# Side-chain preferences at an antibody interface with an AIG2-like protein

The target is a gamma-glutamylcyclotransferase AIG2-like domain-containing protein from Rhodobacterales. The site addressed here combines helical surfaces with loops rich in acidic residues, and the binder is an antibody Fv.

Target sequence: MEALFVYGTLRASADHPMGRLLRDHARLVGRGHIRARLYVIDDPDEPGQNFYPGALPSPDPEDRVHGEVYEVVDPEAVFPAFDRYEACSPDHPEPHEFILREVPVTMEDGATLRARSYLYSWDVGDAERVTSGRYEDRAPDVR

Starting Fv: VH: QVQLVQSGAEVKKPGASVKVSCKASGYTFENRFMHWVRQAPGQGLEWMGYIVPGNSITKYNEKFKGKATMTSDTSASTAYMELSSLRSDDTAVYYCAREAIREQVLDYWGQGTTVTVSS VL: DIVMTQSPSTLSASVGDRVTITCKASQSIYGFLAWYQQKPGKAPKLLISDASSLRSGVPSRFSGSGSGTEFTLTISSLQPDDFATYFCQQYLGLPLTFGQGTKLEIK

Here is the predicted structure of the unmutated complex.
Amino acid sequence: MEALFVYGTLRASADHPMGRLLRDHARLVGRGHIRARLYVIDDPDEPGQNFYPGALPSPDPEDRVHGEVYEVVDPEAVFPAFDRYEACSPDHPEPHEFILREVPVTMEDGATLRARSYLYSWDVGDAERVTSGRYEDRAPDVR
Amino acid sequence: QVQLVQSGAEVKKPGASVKVSCKASGYTFENRFMHWVRQAPGQGLEWMGYIVPGNSITKYNEKFKGKATMTSDTSASTAYMELSSLRSDDTAVYYCAREAIREQVLDYWGQGTTVTVSS
Amino acid sequence: DIVMTQSPSTLSASVGDRVTITCKASQSIYGFLAWYQQKPGKAPKLLISDASSLRSGVPSRFSGSGSGTEFTLTISSLQPDDFATYFCQQYLGLPLTFGQGTKLEIK
Repeated sequence: MEALFVYGTLRASADHPMGRLLRDHARLVGRGHIRARLYVIDDPDEPGQNFYPGALPSPDPEDRVHGEVYEVVDPEAVFPAFDRYEACSPDHPEPHEFILREVPVTMEDGATLRARSYLYSWDVGDAERVTSGRYEDRAPDVR
Repeated sequence: QVQLVQSGAEVKKPGASVKVSCKASGYTFENRFMHWVRQAPGQGLEWMGYIVPGNSITKYNEKFKGKATMTSDTSASTAYMELSSLRSDDTAVYYCAREAIREQVLDYWGQGTTVTVSS
Repeated sequence: DIVMTQSPSTLSASVGDRVTITCKASQSIYGFLAWYQQKPGKAPKLLISDASSLRSGVPSRFSGSGSGTEFTLTISSLQPDDFATYFCQQYLGLPLTFGQGTKLEIK
């Protein structure tokens, strides 16, 4: 099964072209979490102007990032588009800000499955951590 | 402030070559793809291709393969496009344009370079 | 190649009018669509990405809508600064392709 875990704003429910693409080429398996820390990334190329979620793996079992798992029915429609969106396609210079990695996902029903997810790979510095693991809980923009 | 400054207008004869430059400032040149777009007189916009300055990968619109050669000089923060074997229908304004992060849209454009090919 | 077709080719309007420009894709592009404004002798300026997301600094009288194959750009109350040529662009796949343009002229 080609599974994808999505933890940011690009869920299938999002009013965004990537969400629409995902709805057309993948099926929602369910909700779950990964063992990770969630941060609000301030785009280093557009400071203060562009913010997005970045999840980093964590050894602490209390650290959770919540998201949705999709079964990708058409990988050739989905992964090249996501790779380009996350700036980790073969054309993008290394080191990549996001890296596609396989991770264990704990589903709401307690089952564990493995899915691939675009995880943040750069230093988060003093970025805001969203301790709930849900990006919608981030603090509002500072004045 | 992001700025793309292109080289000046060129007048060439059929069969010649021209090399247009695009100097970038206000961002890290290596971090964004640089596209080239042409606009023939009174016509719409036509995507020619891009160069990735960080690793020198190029992608060309098939229509311009063999006509255009895209290069960059990261130490000078400058992208180049060379047009070879010029014909009168190569007369156009040529733009460089930076790709936005996460969106394959062109968020900053150079002022354009007019290339005129006449006998 | 994904063909982008704009209509109308030319539109005459007066200051204060509401205008709508249409862009149709030859296949679904979901919402990977941008709108650009170009004034004579100037480079294009990006107005909208993701079909409906207004770029920073672009006046709120501009709006975009659509998904799949049909998209619109709307100017709710036309200002003198808005007389220009408008282009749509798809970015689902390479080659990137533009509509042929819509020239918005003062009546």

Numbering is sequential along each chain and follows no antibody scheme. Each design is built on, and compared with, the best so far, called the reference. All structures, and all gains, losses and neutral effects, are computed rather than measured.

## The heavy chain and the acidic surface

Replacement of heavy-chain Arg102 to Leu, in CDR-H3, is predicted to destabilize the complex severely. The arginine lies against target Tyr52 and Tyr85, hydrogen-bonds to the Tyr85 backbone and forms a salt bridge with target Glu86. The variant cannot be placed reliably, plausibly because a leucine side chain offers neither charge nor hydrogen-bond donors.

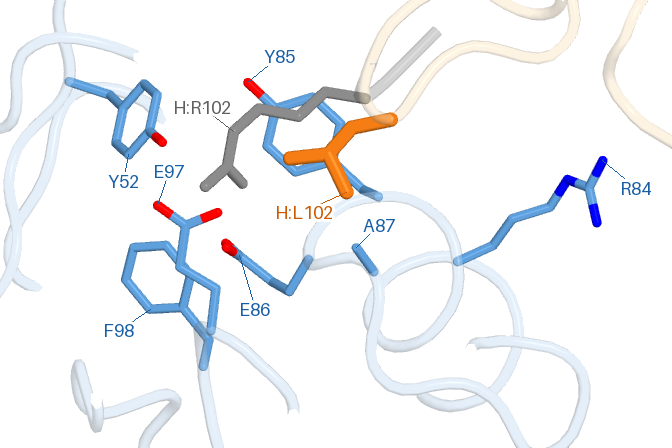
Heavy-chain Arg102 to Leu, overlaid on the reference pose, with the old side chain gray, the new one orange and target residues including Tyr52, Tyr85 and Glu86 blue. In every panel, a dashed line is a polar contact in that particular model; the text goes by what most predictions agree on, which may be fewer bonds.

Heavy-chain Asn31 to Arg, in CDR-H1, is expected to enhance affinity. A hydrogen bond to target Asp45 becomes a salt bridge, and the longer side chain reaches target Trp122, so charge and reach probably both help. Heavy-chain Asn55 also gains contact with target Pro93. This design becomes the reference.

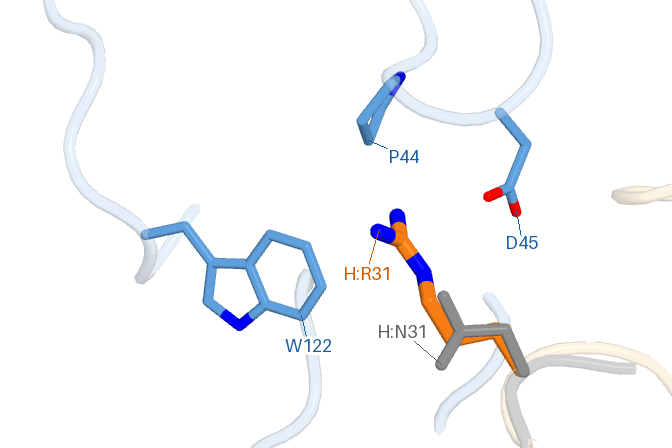
Heavy-chain Asn31 to Arg, beside target Asp45 and Trp122.

With heavy-chain Gly54 to Ala, heavy-chain Arg102 to Trp and light-chain Gly31 to Phe together, predicted affinity decreases sharply. The heavy-chain glycine only grazes target Pro93, and the light-chain glycine target Pro17 and Arg20. No dependable binding geometry emerges. Added bulk or loss of the arginine's polar contacts could be responsible, but the effects cannot be separated.

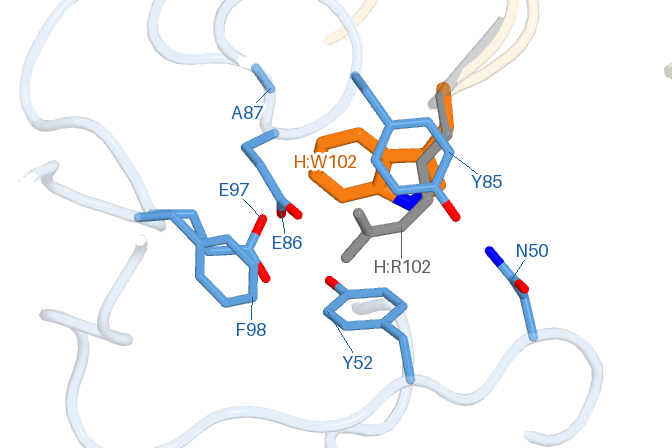
Heavy-chain Arg102 to Trp, overlaid on the reference pose near target Tyr52, Tyr85 and Glu86.

## CDR-L1 and the helical surface

Light-chain Tyr30 to Phe is expected to reduce affinity greatly. The tyrosine rests on target Arg20, Leu21 and Asp24 and hydrogen-bonds to target His25. Phenylalanine lacks only the hydroxyl, which suggests that this group matters, although the variant's placement is too uncertain to show how.

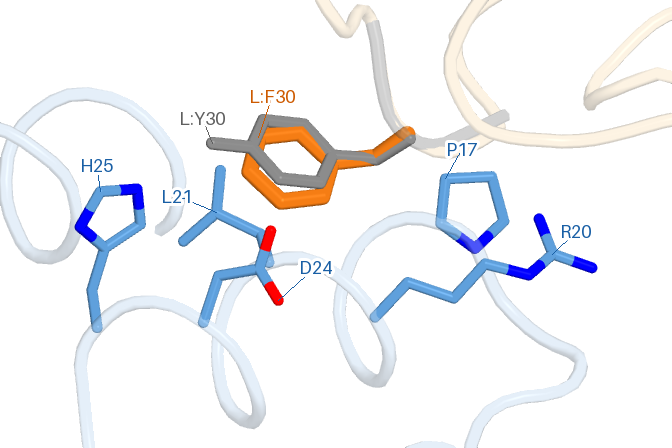
Light-chain Tyr30 to Phe, overlaid on the reference pose near target Asp24 and His25.

Light-chain Tyr30 to Pro is predicted to destabilize the complex strongly. Proline still touches target Arg20 and Leu21 but no longer engages Asp24 or His25, and heavy-chain Asn55 loses contact with target Pro93. Partial coverage of this helix appears to be a poor substitute for a ring with a polar tip.

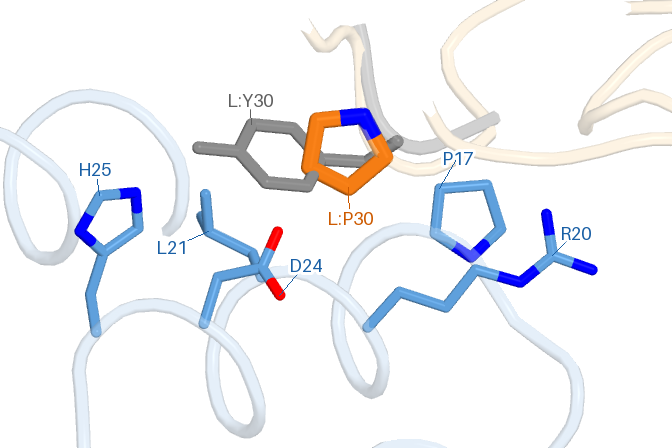
Light-chain Tyr30 to Pro, beside target Arg20, Leu21, Asp24 and His25.

## The acidic loops and the helical flank

For heavy-chain Arg32 to Phe, in CDR-H1, predicted affinity increases. Phenylalanine keeps the packing against target Asp45 but gives up salt bridges to Asp45 and Glu46, while heavy-chain Arg102 loses its contacts with target Tyr85. These changes do not explain the gain. The replacement joins heavy-chain Arg31 in the reference.

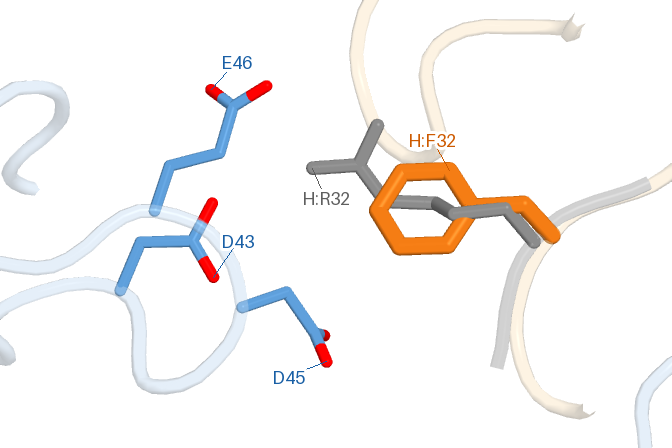
Heavy-chain Arg32 to Phe, beside target Asp45 and Glu46.

Light-chain Tyr30 to Arg is expected to reduce affinity substantially. Arginine could in principle pair with target Asp24, but the model finds no convincing arrangement. A flexible cation apparently cannot reproduce the tyrosine's packing along the helix and its hydrogen bond to target His25.

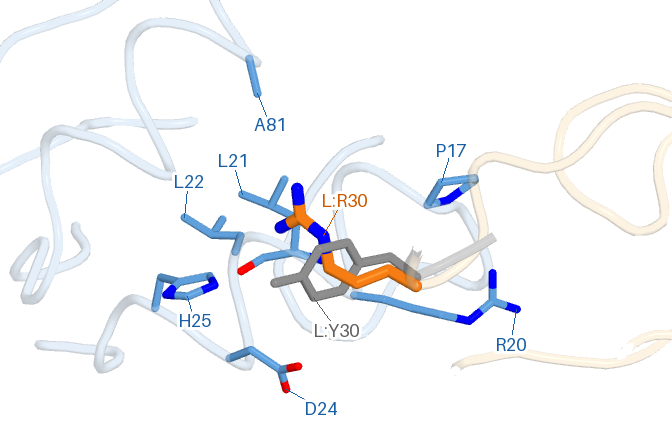
Light-chain Tyr30 to Arg, overlaid on the reference pose near target Arg20, Asp24 and His25.

Heavy-chain Arg98 to Lys, in CDR-H3, is predicted to destabilize the complex. The salt bridge to target Glu46 disappears, and lysine makes no lasting target contact. Heavy-chain Ile101 also leaves target Asp45, although light-chain Phe32 gains contact with target Leu21. Since charge is conserved, arginine's longer reach and broader charged group probably make the difference.

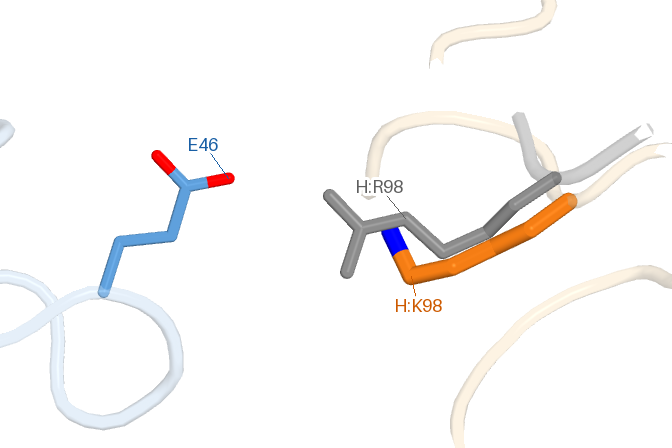
Heavy-chain Arg98 to Lys, beside target Glu46.

On replacement of heavy-chain Phe33 to Pro, in CDR-H1, predicted affinity decreases steeply. The phenyl ring sits against target Asp91 and His92, and the variant has no well-defined bound position. Proline removes that aromatic surface and may also distort the loop backbone.

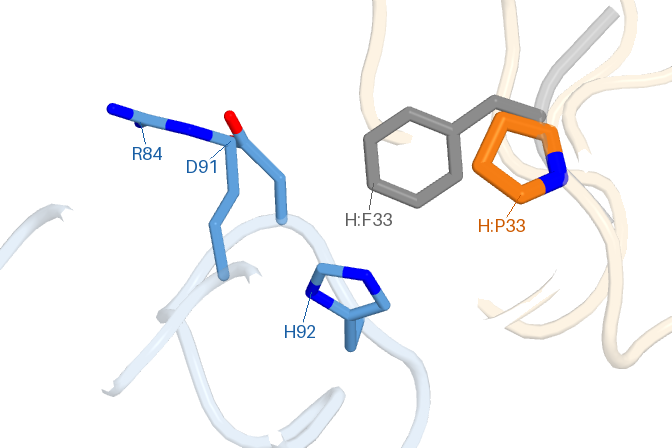
Heavy-chain Phe33 to Pro, beside target Asp91 and His92.

Heavy-chain Arg102 to Leu, now made in the current reference, is expected to reduce affinity greatly. Here the arginine is modelled only as packing against target Tyr52, yet leucine again leaves the complex unresolved. That contact alone hardly explains the loss, and attraction to the acidic surroundings may contribute.

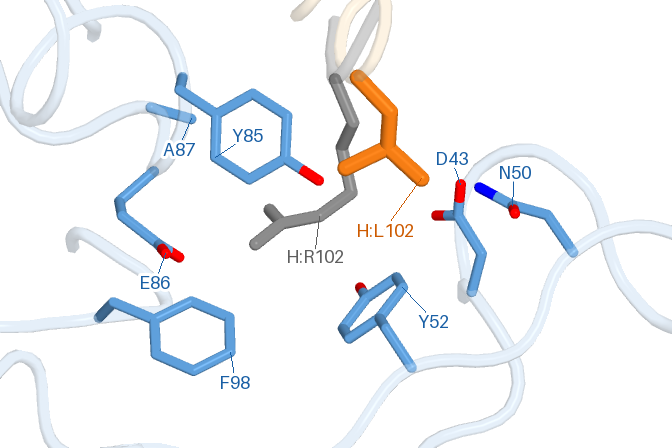
Heavy-chain Arg102 to Leu, beside target Asp43, Tyr52 and Glu86.

Combining heavy-chain Val52 to Lys, heavy-chain Gly54 to Arg and light-chain Phe32 to Met is predicted to destabilize the complex severely. In the reference, the valine packs against target Pro93, the glycine skims it, and the phenylalanine covers target Pro17 and Met18. Long cations may suit the proline poorly, and methionine lacks a flat face, but with simultaneous replacements and no trustworthy structure the cause remains open.

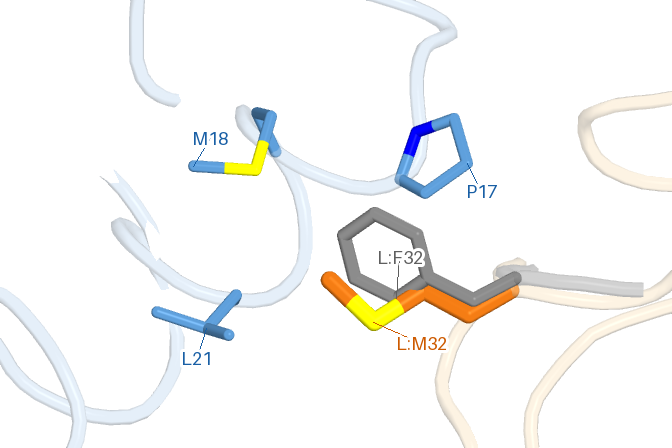
Light-chain Phe32 to Met, overlaid on the reference pose near target Pro17, Met18 and Leu21.

## Target Arg84, Tyr85 and the wider site

Together, heavy-chain Thr28 to Asn, heavy-chain Gln104 to Leu and light-chain Leu96 to Tyr are predicted to stabilize the complex. In CDR-H3, leucine gives up the glutamine's hydrogen bond to target Arg84 but extends its packing from Arg84 to Tyr85. The new CDR-L3 tyrosine, at a position previously without steady contact, now hydrogen-bonds to target Arg84, and light-chain Tyr30 gains a hydrogen bond to target Asp24. Heavy-chain position 28 makes no lasting contact before or after. Dividing packing and hydrogen bonding between the chains may be favorable, though no replacement can be credited alone. All three enter the reference.

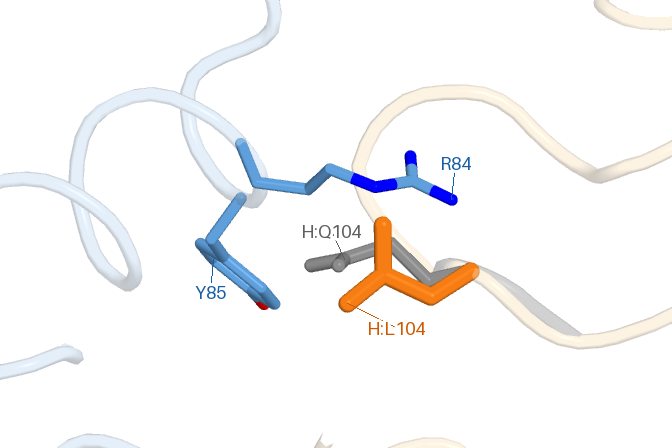
Heavy-chain Gln104 to Leu, beside target Arg84 and Tyr85.

With heavy-chain Arg31 to Lys, heavy-chain Ile101 to Trp and light-chain Tyr30 to Ile, predicted affinity decreases sharply. Lysine keeps the salt bridge to target Asp45 but loses the Trp122 packing and the bridge to target Glu97 that arginine makes in this reference. Tryptophan lies against target Ala87 and His92 instead of Asp45. The light-chain isoleucine retains packing against target Arg20 and Leu21 but none of the tyrosine's hydrogen bonds. Heavy-chain Phe32 and Arg98 also disengage from target Asp45 and Glu46, respectively. These scattered losses seem to outweigh any relief from separating the like charges of heavy-chain Asp107 and target Glu46.

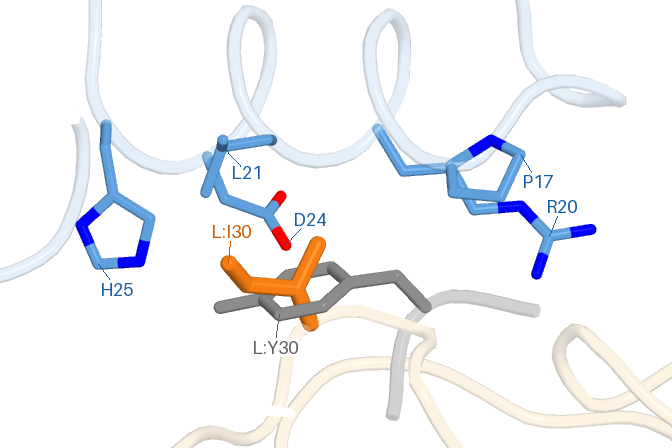
Light-chain Tyr30 to Ile, beside target Arg20, Leu21, Asp24 and His25.

The heavy-chain replacements Arg31 to Phe, Ile57 to Arg and Arg102 to Met are jointly expected to reduce affinity greatly. In the reference, Ile57 touches target Asp91, Arg31 pairs with target Asp45 and Glu97, and Arg102 pairs with target Asp43 and Glu97 while hydrogen-bonding to Tyr52 and Tyr85. No credible pose results. Removing cations from this acidic patch is a plausible cause, though the design does not isolate it.

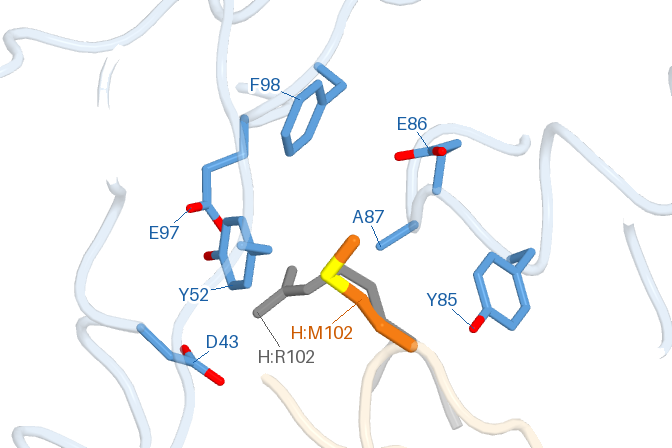
Heavy-chain Arg102 to Met, beside target Asp43, Tyr52 and Glu97.

## Backbone contacts in the target loops

Heavy-chain Asn55 to Val, in CDR-H2, is predicted to destabilize the complex. A hydrogen bond to the backbone of target Asp91 is exchanged for packing against target Pro93. The nonpolar contact apparently does not repay the loss of the amide's interaction.

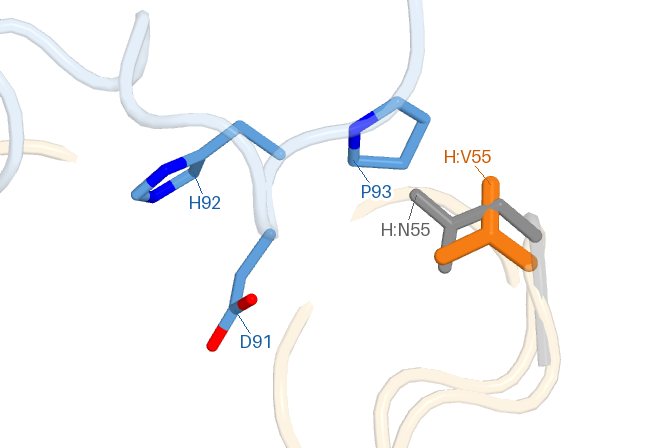
Heavy-chain Asn55 to Val, beside target Asp91 and Pro93.

Heavy-chain Phe32 to Tyr leaves predicted affinity essentially unchanged. The ring stays against target Asp45, and tyrosine adds hydrogen bonds to that residue's backbone and to target Glu46, while heavy-chain Arg31 loses its packing against Asp45. That loss, or the cost of stripping water from the hydroxyl, may cancel the gain. The reference keeps phenylalanine.

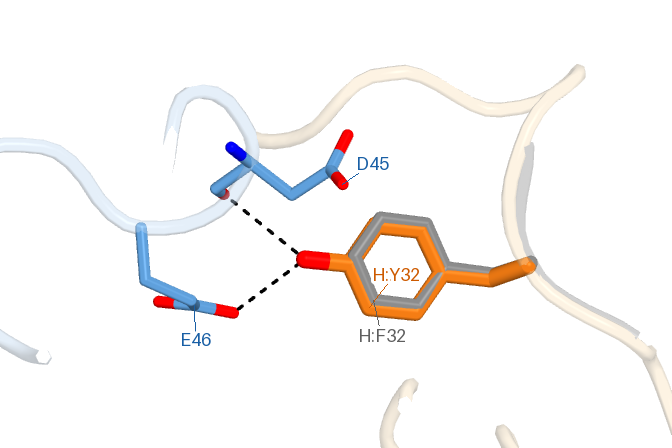
Heavy-chain Phe32 to Tyr, beside target Asp45 and Glu46.

## The interface as a whole

The best design carries heavy-chain Asn28, Arg31, Phe32 and Leu104 with light-chain Tyr96, and its predicted affinity is far higher than that of the starting Fv.

Final Fv: VH: QVQLVQSGAEVKKPGASVKVSCKASGYNFERFFMHWVRQAPGQGLEWMGYIVPGNSITKYNEKFKGKATMTSDTSASTAYMELSSLRSDDTAVYYCAREAIRELVLDYWGQGTTVTVSS VL: DIVMTQSPSTLSASVGDRVTITCKASQSIYGFLAWYQQKPGKAPKLLISDASSLRSGVPSRFSGSGSGTEFTLTISSLQPDDFATYFCQQYLGLPYTFGQGTKLEIK

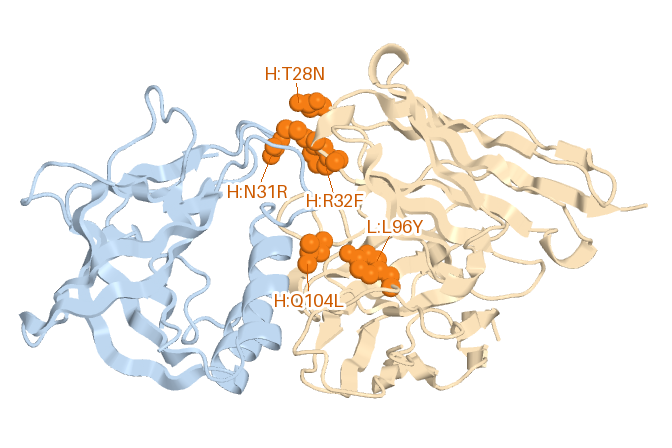
The final complex, with the target pale blue, the binder pale orange and side chains that differ from the start as orange spheres.

The predictions favor arginine at heavy-chain positions 31, 98 and 102, facing target Asp43, Asp45, Glu46 and Glu97. Positive charge is not preferred everywhere on this surface, since heavy-chain position 32 fares better with phenylalanine or tyrosine. Near target Asp91 and His92, they favor the ring of heavy-chain Phe33 and the hydrogen-bonding amide of heavy-chain Asn55. The target helix bearing Arg20 to His25 is best matched by light-chain Tyr30, with ring and hydroxyl intact, while heavy-chain Leu104 and light-chain Tyr96 are supported at target Arg84 and Tyr85 only as part of a combination. The replacements to avoid, by these predictions, are hydrophobic residues at heavy-chain 102, lysine at heavy-chain 98, valine at heavy-chain 55, proline at heavy-chain 33 and every tested alternative to light-chain Tyr30.